Nanobody design against the FAD assembly factor SdhE

A glutamate with two isoleucines close beside it is the landmark of this site on SdhE, an FAD assembly factor from Gammaproteobacteria. The surrounding helices and loops present further acidic side chains alongside exposed leucines. None of the nanobodies described here has been made or assayed, so all structures and binding effects are predictions.

Target sequence: MSSFPEIRWQCRRGMRELDELLTRFLDTKYADSSSDVQDAFVELLKLSDPELVKLLLTPHRSQIEEINNIIDKIKN

Starting nanobody: QVQLQESGGGLVQAGGSLRLSCAVSGITHPIFIYYWYRQAPGKQRELVAIIKFADKTNYADSAKGRFTISRDNTKNTVYLQMDNLKPEDTAVYYCNAQDVWPGYWGQGTQVTVSS

Numbering runs sequentially along each chain and follows no antibody scheme. In the starting model, the nanobody's CDR1 lays H29 against target E51, P30 against K46 and L47, F32 against E43, L47, I64 and I67, and I33 against I64. In CDR2, K52 forms a salt bridge with target E66, K56 pairs with D36 and D39, and F53 covers D39, A40, E43 and E66. CDR3 places V100 along the target's S62–Q63 loop and W101 against E51, K54, L55 and S62. All changes are in the nanobody, and each candidate is built on and compared with the current lead, initially the starting design.

1. I33Y/K52R/P102S is expected to be a much stronger binder. In CDR1, Y33 keeps the packing on target I64 and adds a hydrogen bond to E66, while R52 preserves the salt bridge to that glutamate. S102 only grazes target Q63, where proline packed, and nanobody V100 loses target I67. Better polar pairing around E66 may explain the gain, though no change is isolated. All three are carried forward in the new lead.

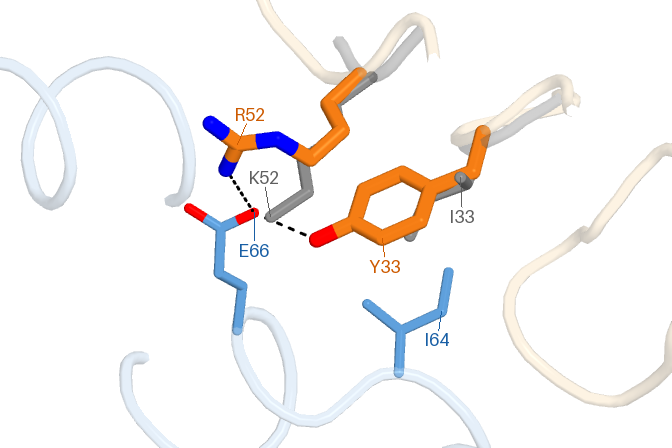
I33Y and K52R beside target I64 and E66, with old side chains in gray, new ones in orange and target residues in blue. In every panel, a dashed line is a polar contact in that particular model; the discussion ignores those that don't recur across predictions.

2. With Y33N/A54G/W101Y, the modelled interface deteriorates sharply, and no reliable pose emerges. The lead's Y33 meets target I64 and E66, A54 touches D39, and W101 spreads across E51, K54, L55 and S62. Every replacement is smaller, so lost packing surface is a plausible cause. The lead stays.

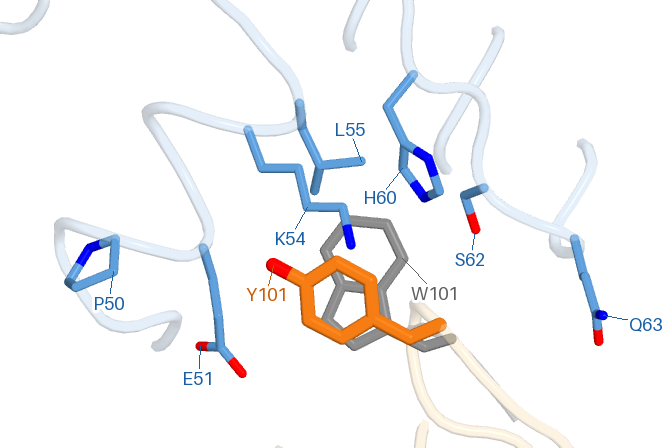
W101Y with target E51, K54, L55, S62 and nearby residues.

3. R52K/A54D/K56S is expected to reduce affinity greatly. The model cannot place this candidate confidently, but the lead's contacts suggest a charge problem. Serine cannot reproduce the salt bridges from K56 to target D36 and D39, and D54 introduces a negative charge where alanine touched D39. Lysine at 52 already pairs with E66 in the starting design, making it a less likely culprit.

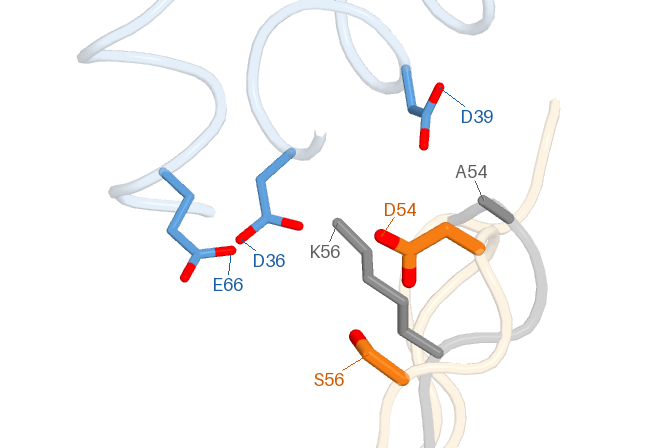
A54D and K56S near target D36, D39 and E66.

4. F32W/R52L/S102L yields what is expected to be a far weaker binder, with no dependable docking arrangement. Leucine cannot supply the charge that R52 offers target E66. The larger indole at 32 might also crowd the space among target E43, L47, I64 and I67, while position 102 has little contact to lose.

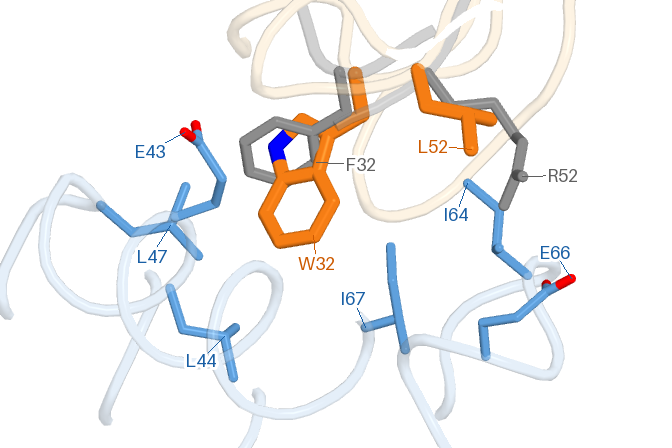
F32W and R52L among target E43, L47, I64, E66 and I67.

5. After F53R/A54G/D99T, the modelled interface deteriorates severely and the pose becomes uncertain. The lead's F53 lies across target A40, E43, E66 and I67. Although arginine matches the glutamates in charge, it may replace a flat hydrophobic ring poorly. Glycine also removes the methyl group beside target D39, whereas nanobody D99 only brushes I64.

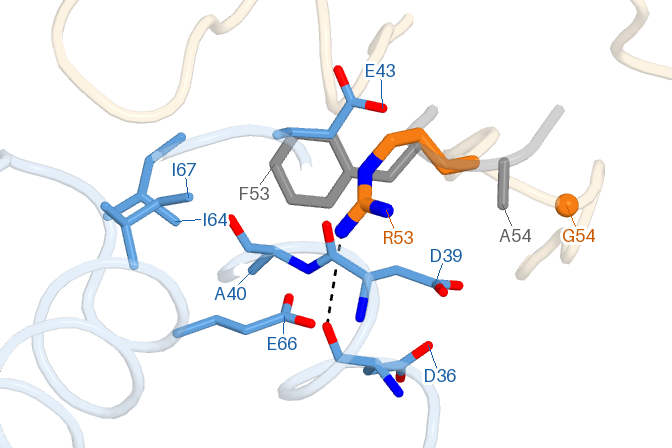
F53R and A54G with target D39, A40, E43, E66 and I67.

6. A large drop in affinity is expected from R52Y/F53S/V100A, which finds no convincing pose. It removes both the charge facing target E66 and the neighbouring ring. In CDR3, alanine could still make the backbone hydrogen bonds of V100 to target S62 and Q63, but it offers less side chain to L47.

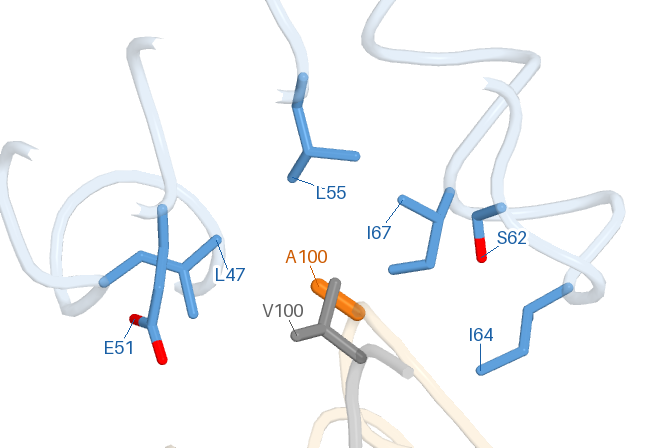
V100A near target L47, S62, I64 and I67.

7. Y33S/K56N/S102G is expected to be a much weaker binder, and its placement is unresolved. Serine probably falls short of target I64 and E66, both reached by Y33. Asparagine can donate hydrogen bonds but lacks the charge with which K56 pairs with D36 and D39. Glycine may additionally loosen CDR3.

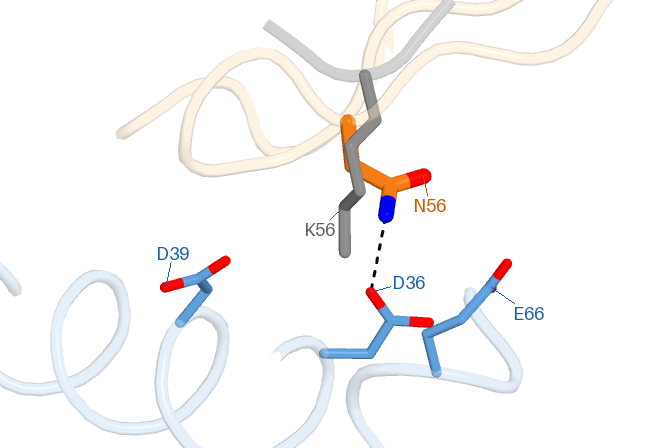
K56N facing target D36, D39 and E66.

8. The changes H29L/F32K/N58K are expected to reduce affinity substantially. K32 forms a salt bridge with target E43 and retains I64, but gives up the ring's packing on E43, L47 and I67. L29 scarcely reaches target E51, where histidine both packed and hydrogen-bonded, and position 58 makes no stable contact before or after. Nanobody R52 gains target D36, while P30 loses L47 and A54 loses D39. The new charge pairs apparently fail to offset the lost packing.

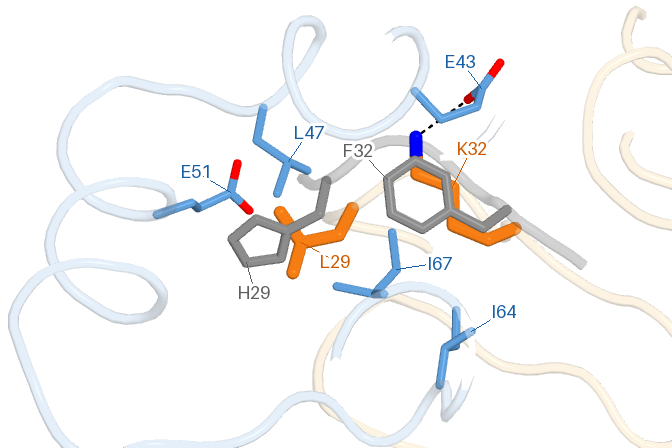
F32K and H29L with target E43, L47, E51, I64 and I67.

9. F32Y/F53W/S102T leaves the modelled interface about as good as before. Both new rings keep their predecessors' packing partners, and Y32 adds a hydrogen bond to the backbone of target E43. T102 remains marginal at Q63, and nanobody A54 loses target D39. These aromatic swaps seem tolerated together, but they bring no clear gain and are not kept.

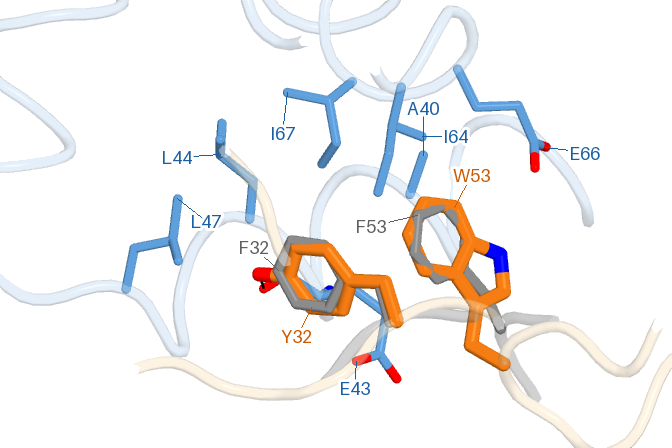
F53W and F32Y against target A40, E43, L47, I64, E66 and I67.

10. For F53R/D99T/S102R, the expectation is a far weaker binder, without a trustworthy pose. The lead's D99 and S102 hardly touch the target, so suspicion falls on losing the F53 ring over target A40 and I67. However, D99T also accompanies F53R in candidate 5, and an effect on CDR3 shape cannot be excluded.

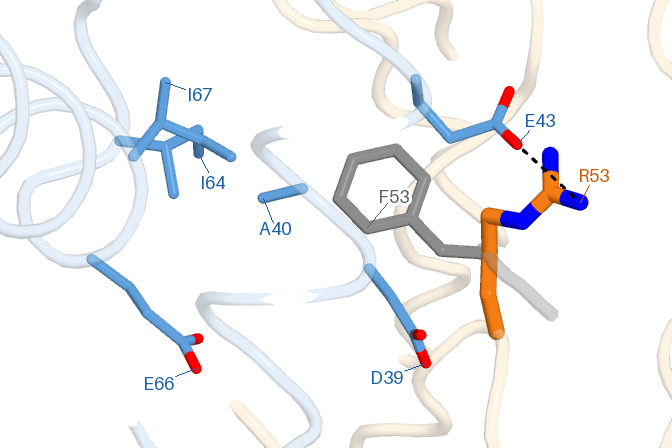
F53R among target D39, A40, E43, E66 and I67.

11. The modelled interface deteriorates heavily with H29E/F32P/N58K, and no settled complex is predicted. Glutamate at 29 would face the like-charged target E51 in place of a hydrogen-bonding histidine. Proline at 32 removes the ring's reach toward L47, I64 and I67 and may distort CDR1. The lead's N58 has no lasting target contact.

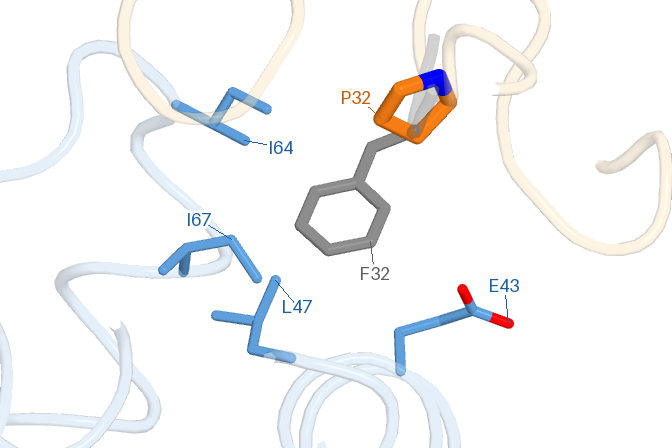
F32P beside target E43, L47, I64 and I67.

12. Y33D/F53Y/Q98Y is expected to reduce affinity steeply, leaving the binding geometry undetermined. Aspartate at 33 would put a negative charge near target E66 and offer little to hydrophobic I64. The other changes add a hydroxyl to the ring at 53 and bulk at 98, which only skims target Q63 and I64. Their share of the loss is unknown.

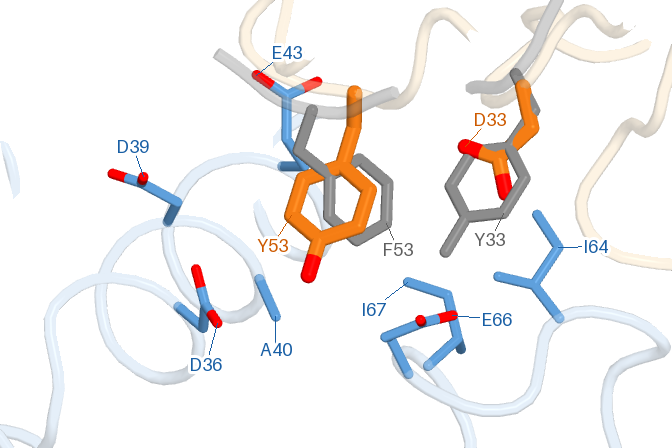
F53Y and Y33D near target A40, E43, I64, E66 and I67.

13. F32G/Y33F/F53H is expected to be a far weaker binder, for which the model gives no firm pose. Glycine removes the side chain resting on target E43, L47, I64 and I67, and histidine puts a smaller, more polar ring at 53. Both could thin the central packing. F33 also lacks the hydroxyl that bonded to E66.

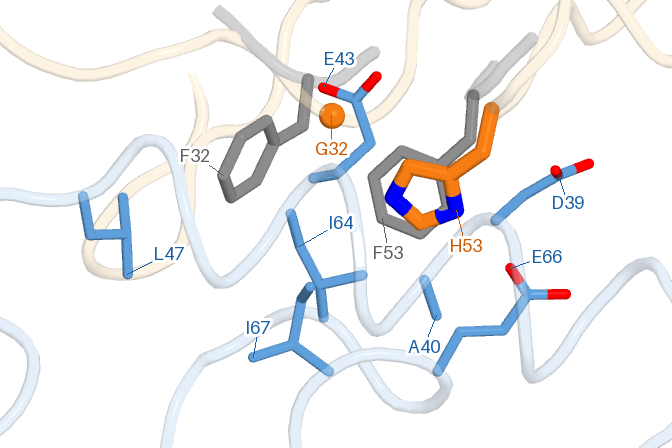
F53H and F32G with target A40, E43, L47, I64 and I67.

14. With Y33L/F53Y/V100I, the modelled interface deteriorates, though less drastically. L33 keeps target I64 but loses the hydrogen bond to E66. Y53 makes its own bond to E66 and picks up D39, while leaving I67. I100 retains valine's contacts and adds E51 and I67. Nanobody D99 also gains a backbone hydrogen bond to target Q63, and W101 reaches H60. These contacts do not readily explain the decline, and the lead is unchanged.

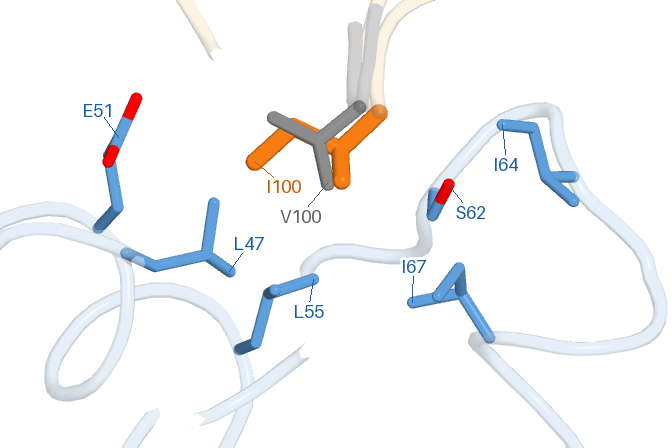
V100I among target L47, E51, L55, S62 and I67.

15. H29F/F32R/Y33I is expected to enhance affinity. R32 gives up target L47 and I67 but packs on E43 and I64 and forms a salt bridge with E43. F29 stays against E51 without histidine's hydrogen bond, and the restored I33 keeps I64 while losing the bond to E66. Elsewhere, nanobody R52 gains a salt bridge to target D36, K56 a hydrogen bond to S35, and W101 one to E51, though P30 loses L47. Compared with candidate 8, this set may succeed by adding charge while retaining packing on E43 and E51. All three changes enter the new lead.

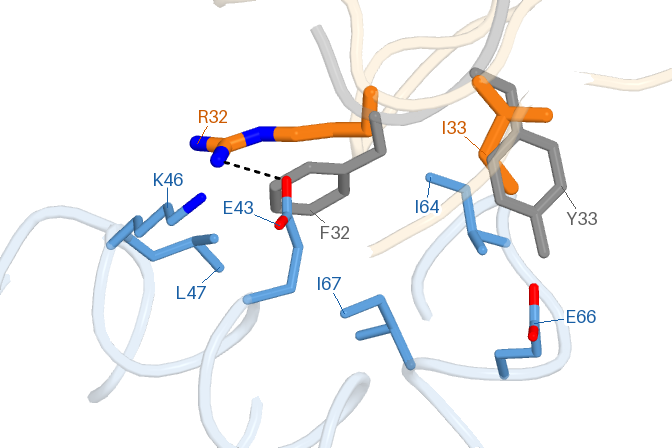
F32R and Y33I with target E43, L47, I64, E66 and I67.

16. F53L/W101E/S102T makes for what is expected to be a much weaker binder, lacking a credible pose. The lead's W101 hydrogen-bonds to target E51 and packs on E51, K54 and L55. Glutamate would sacrifice that broad surface and could repel E51. Leucine at 53 probably covers less than the ring, which now spans target D39, A40, E43, E66 and I67.

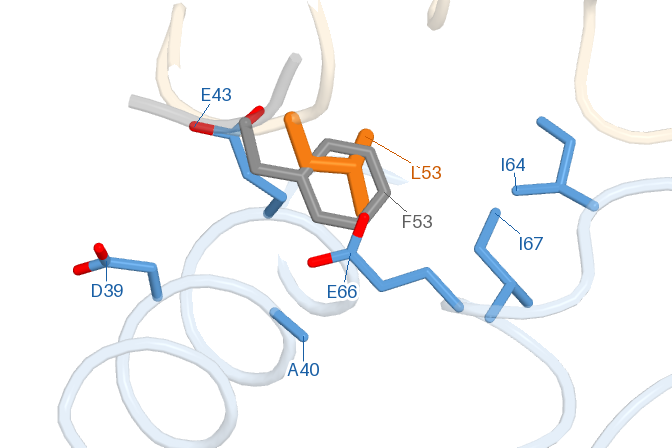
F53L near target D39, A40, E43, E66 and I67.

17. Under F29L/F53I/D99W, the modelled interface deteriorates greatly. I53 keeps target E43, E66 and I67 but loses D39 and A40, L29 hardly meets E51, and W99 stays peripheral despite its size. CDR1 appears to shift: nanobody P30 gains target K46 and I31 gains E43 and L47, while R32 loses its packing and salt bridge. The rings at 29 and 53 may therefore help hold R32 in place.

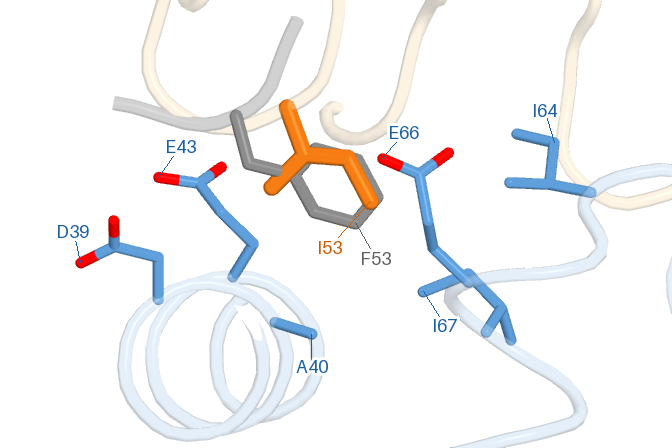
F53I beside target D39, A40, E43, E66 and I67.

18. R32L/Y34M/R52K is expected to reduce affinity. L32 keeps the packing on target E43 and I64 and adds I67, but cannot form the E43 salt bridge. K52 pairs with E66 but not D36, and nanobody W101 loses its hydrogen bond to target E51. Neither residue at 34 contacts the target steadily. The loss suggests that the arginines' charge pairing is worth more than the added hydrophobic contact.

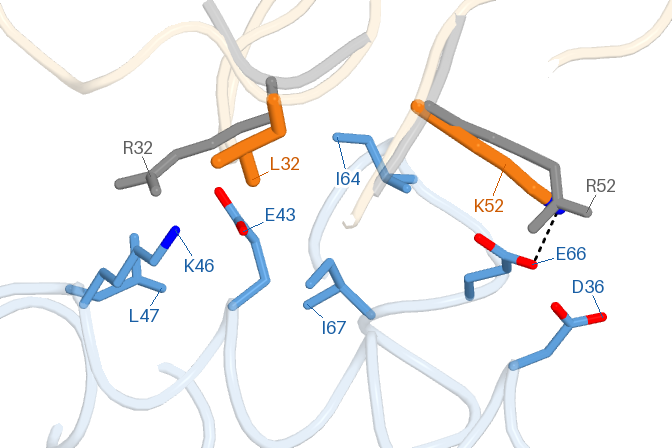
R32L and R52K with target D36, E43, I64, E66 and I67.

19. R32P/F53R/K56Y is expected to be a far weaker binder, and its pose is unreliable. It removes the charge facing target E43, the ring over A40 and I67, and the lysine that engages S35, D36 and D39. The new arginine at 53 apparently cannot compensate, and the lead stands.

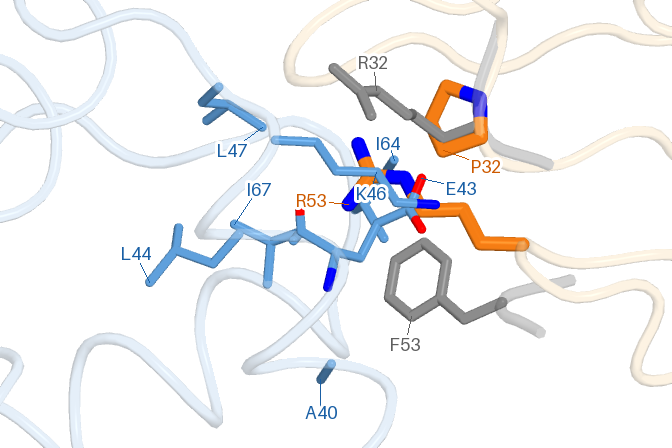
F53R and R32P laid onto the earlier design's pose, near target A40, E43, L47, I64 and I67.

The best design overall is candidate 15, which differs from the start by H29F/F32R/K52R/P102S. It is expected to be a much stronger binder than the starting nanobody, and its interface is predicted with confidence.

Final nanobody: QVQLQESGGGLVQAGGSLRLSCAVSGITFPIRIYYWYRQAPGKQRELVAIIRFADKTNYADSAKGRFTISRDNTKNTVYLQMDNLKPEDTAVYYCNAQDVWSGYWGQGTQVTVSS

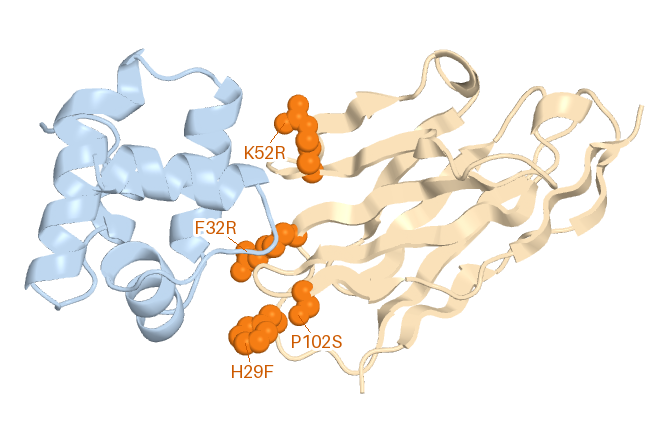
The whole final complex, with the target in pale blue, the nanobody in pale orange and side chains that differ from the start as orange spheres.

The predictions favor a binder that combines positive charge with broad packing, although every candidate carries several changes, so individual preferences are inferences. The target's acidic patch is best served by arginine at nanobody position 32 for E43, arginine at 52 for D36 and E66, and lysine at 56 for S35, D36 and D39. Position 32 also accommodates phenylalanine or tyrosine, and seems to need packing as well as any charge it brings.

For packing, the models favor phenylalanine at 53, with tryptophan apparently tolerated, and isoleucine or tyrosine at 33 against target I64. Around target E51, they favor a ring at 29 and tryptophan at 101, which also covers K54 and L55. V100 packs on target L47 and secures the S62–Q63 loop through backbone hydrogen bonds.

The changes to avoid on this evidence are acidic residues at 29, 33, 54 or 101, loss of the positive charge at 52 or 56, glycine or proline at 32, and smaller or charged replacements for the ring at 53.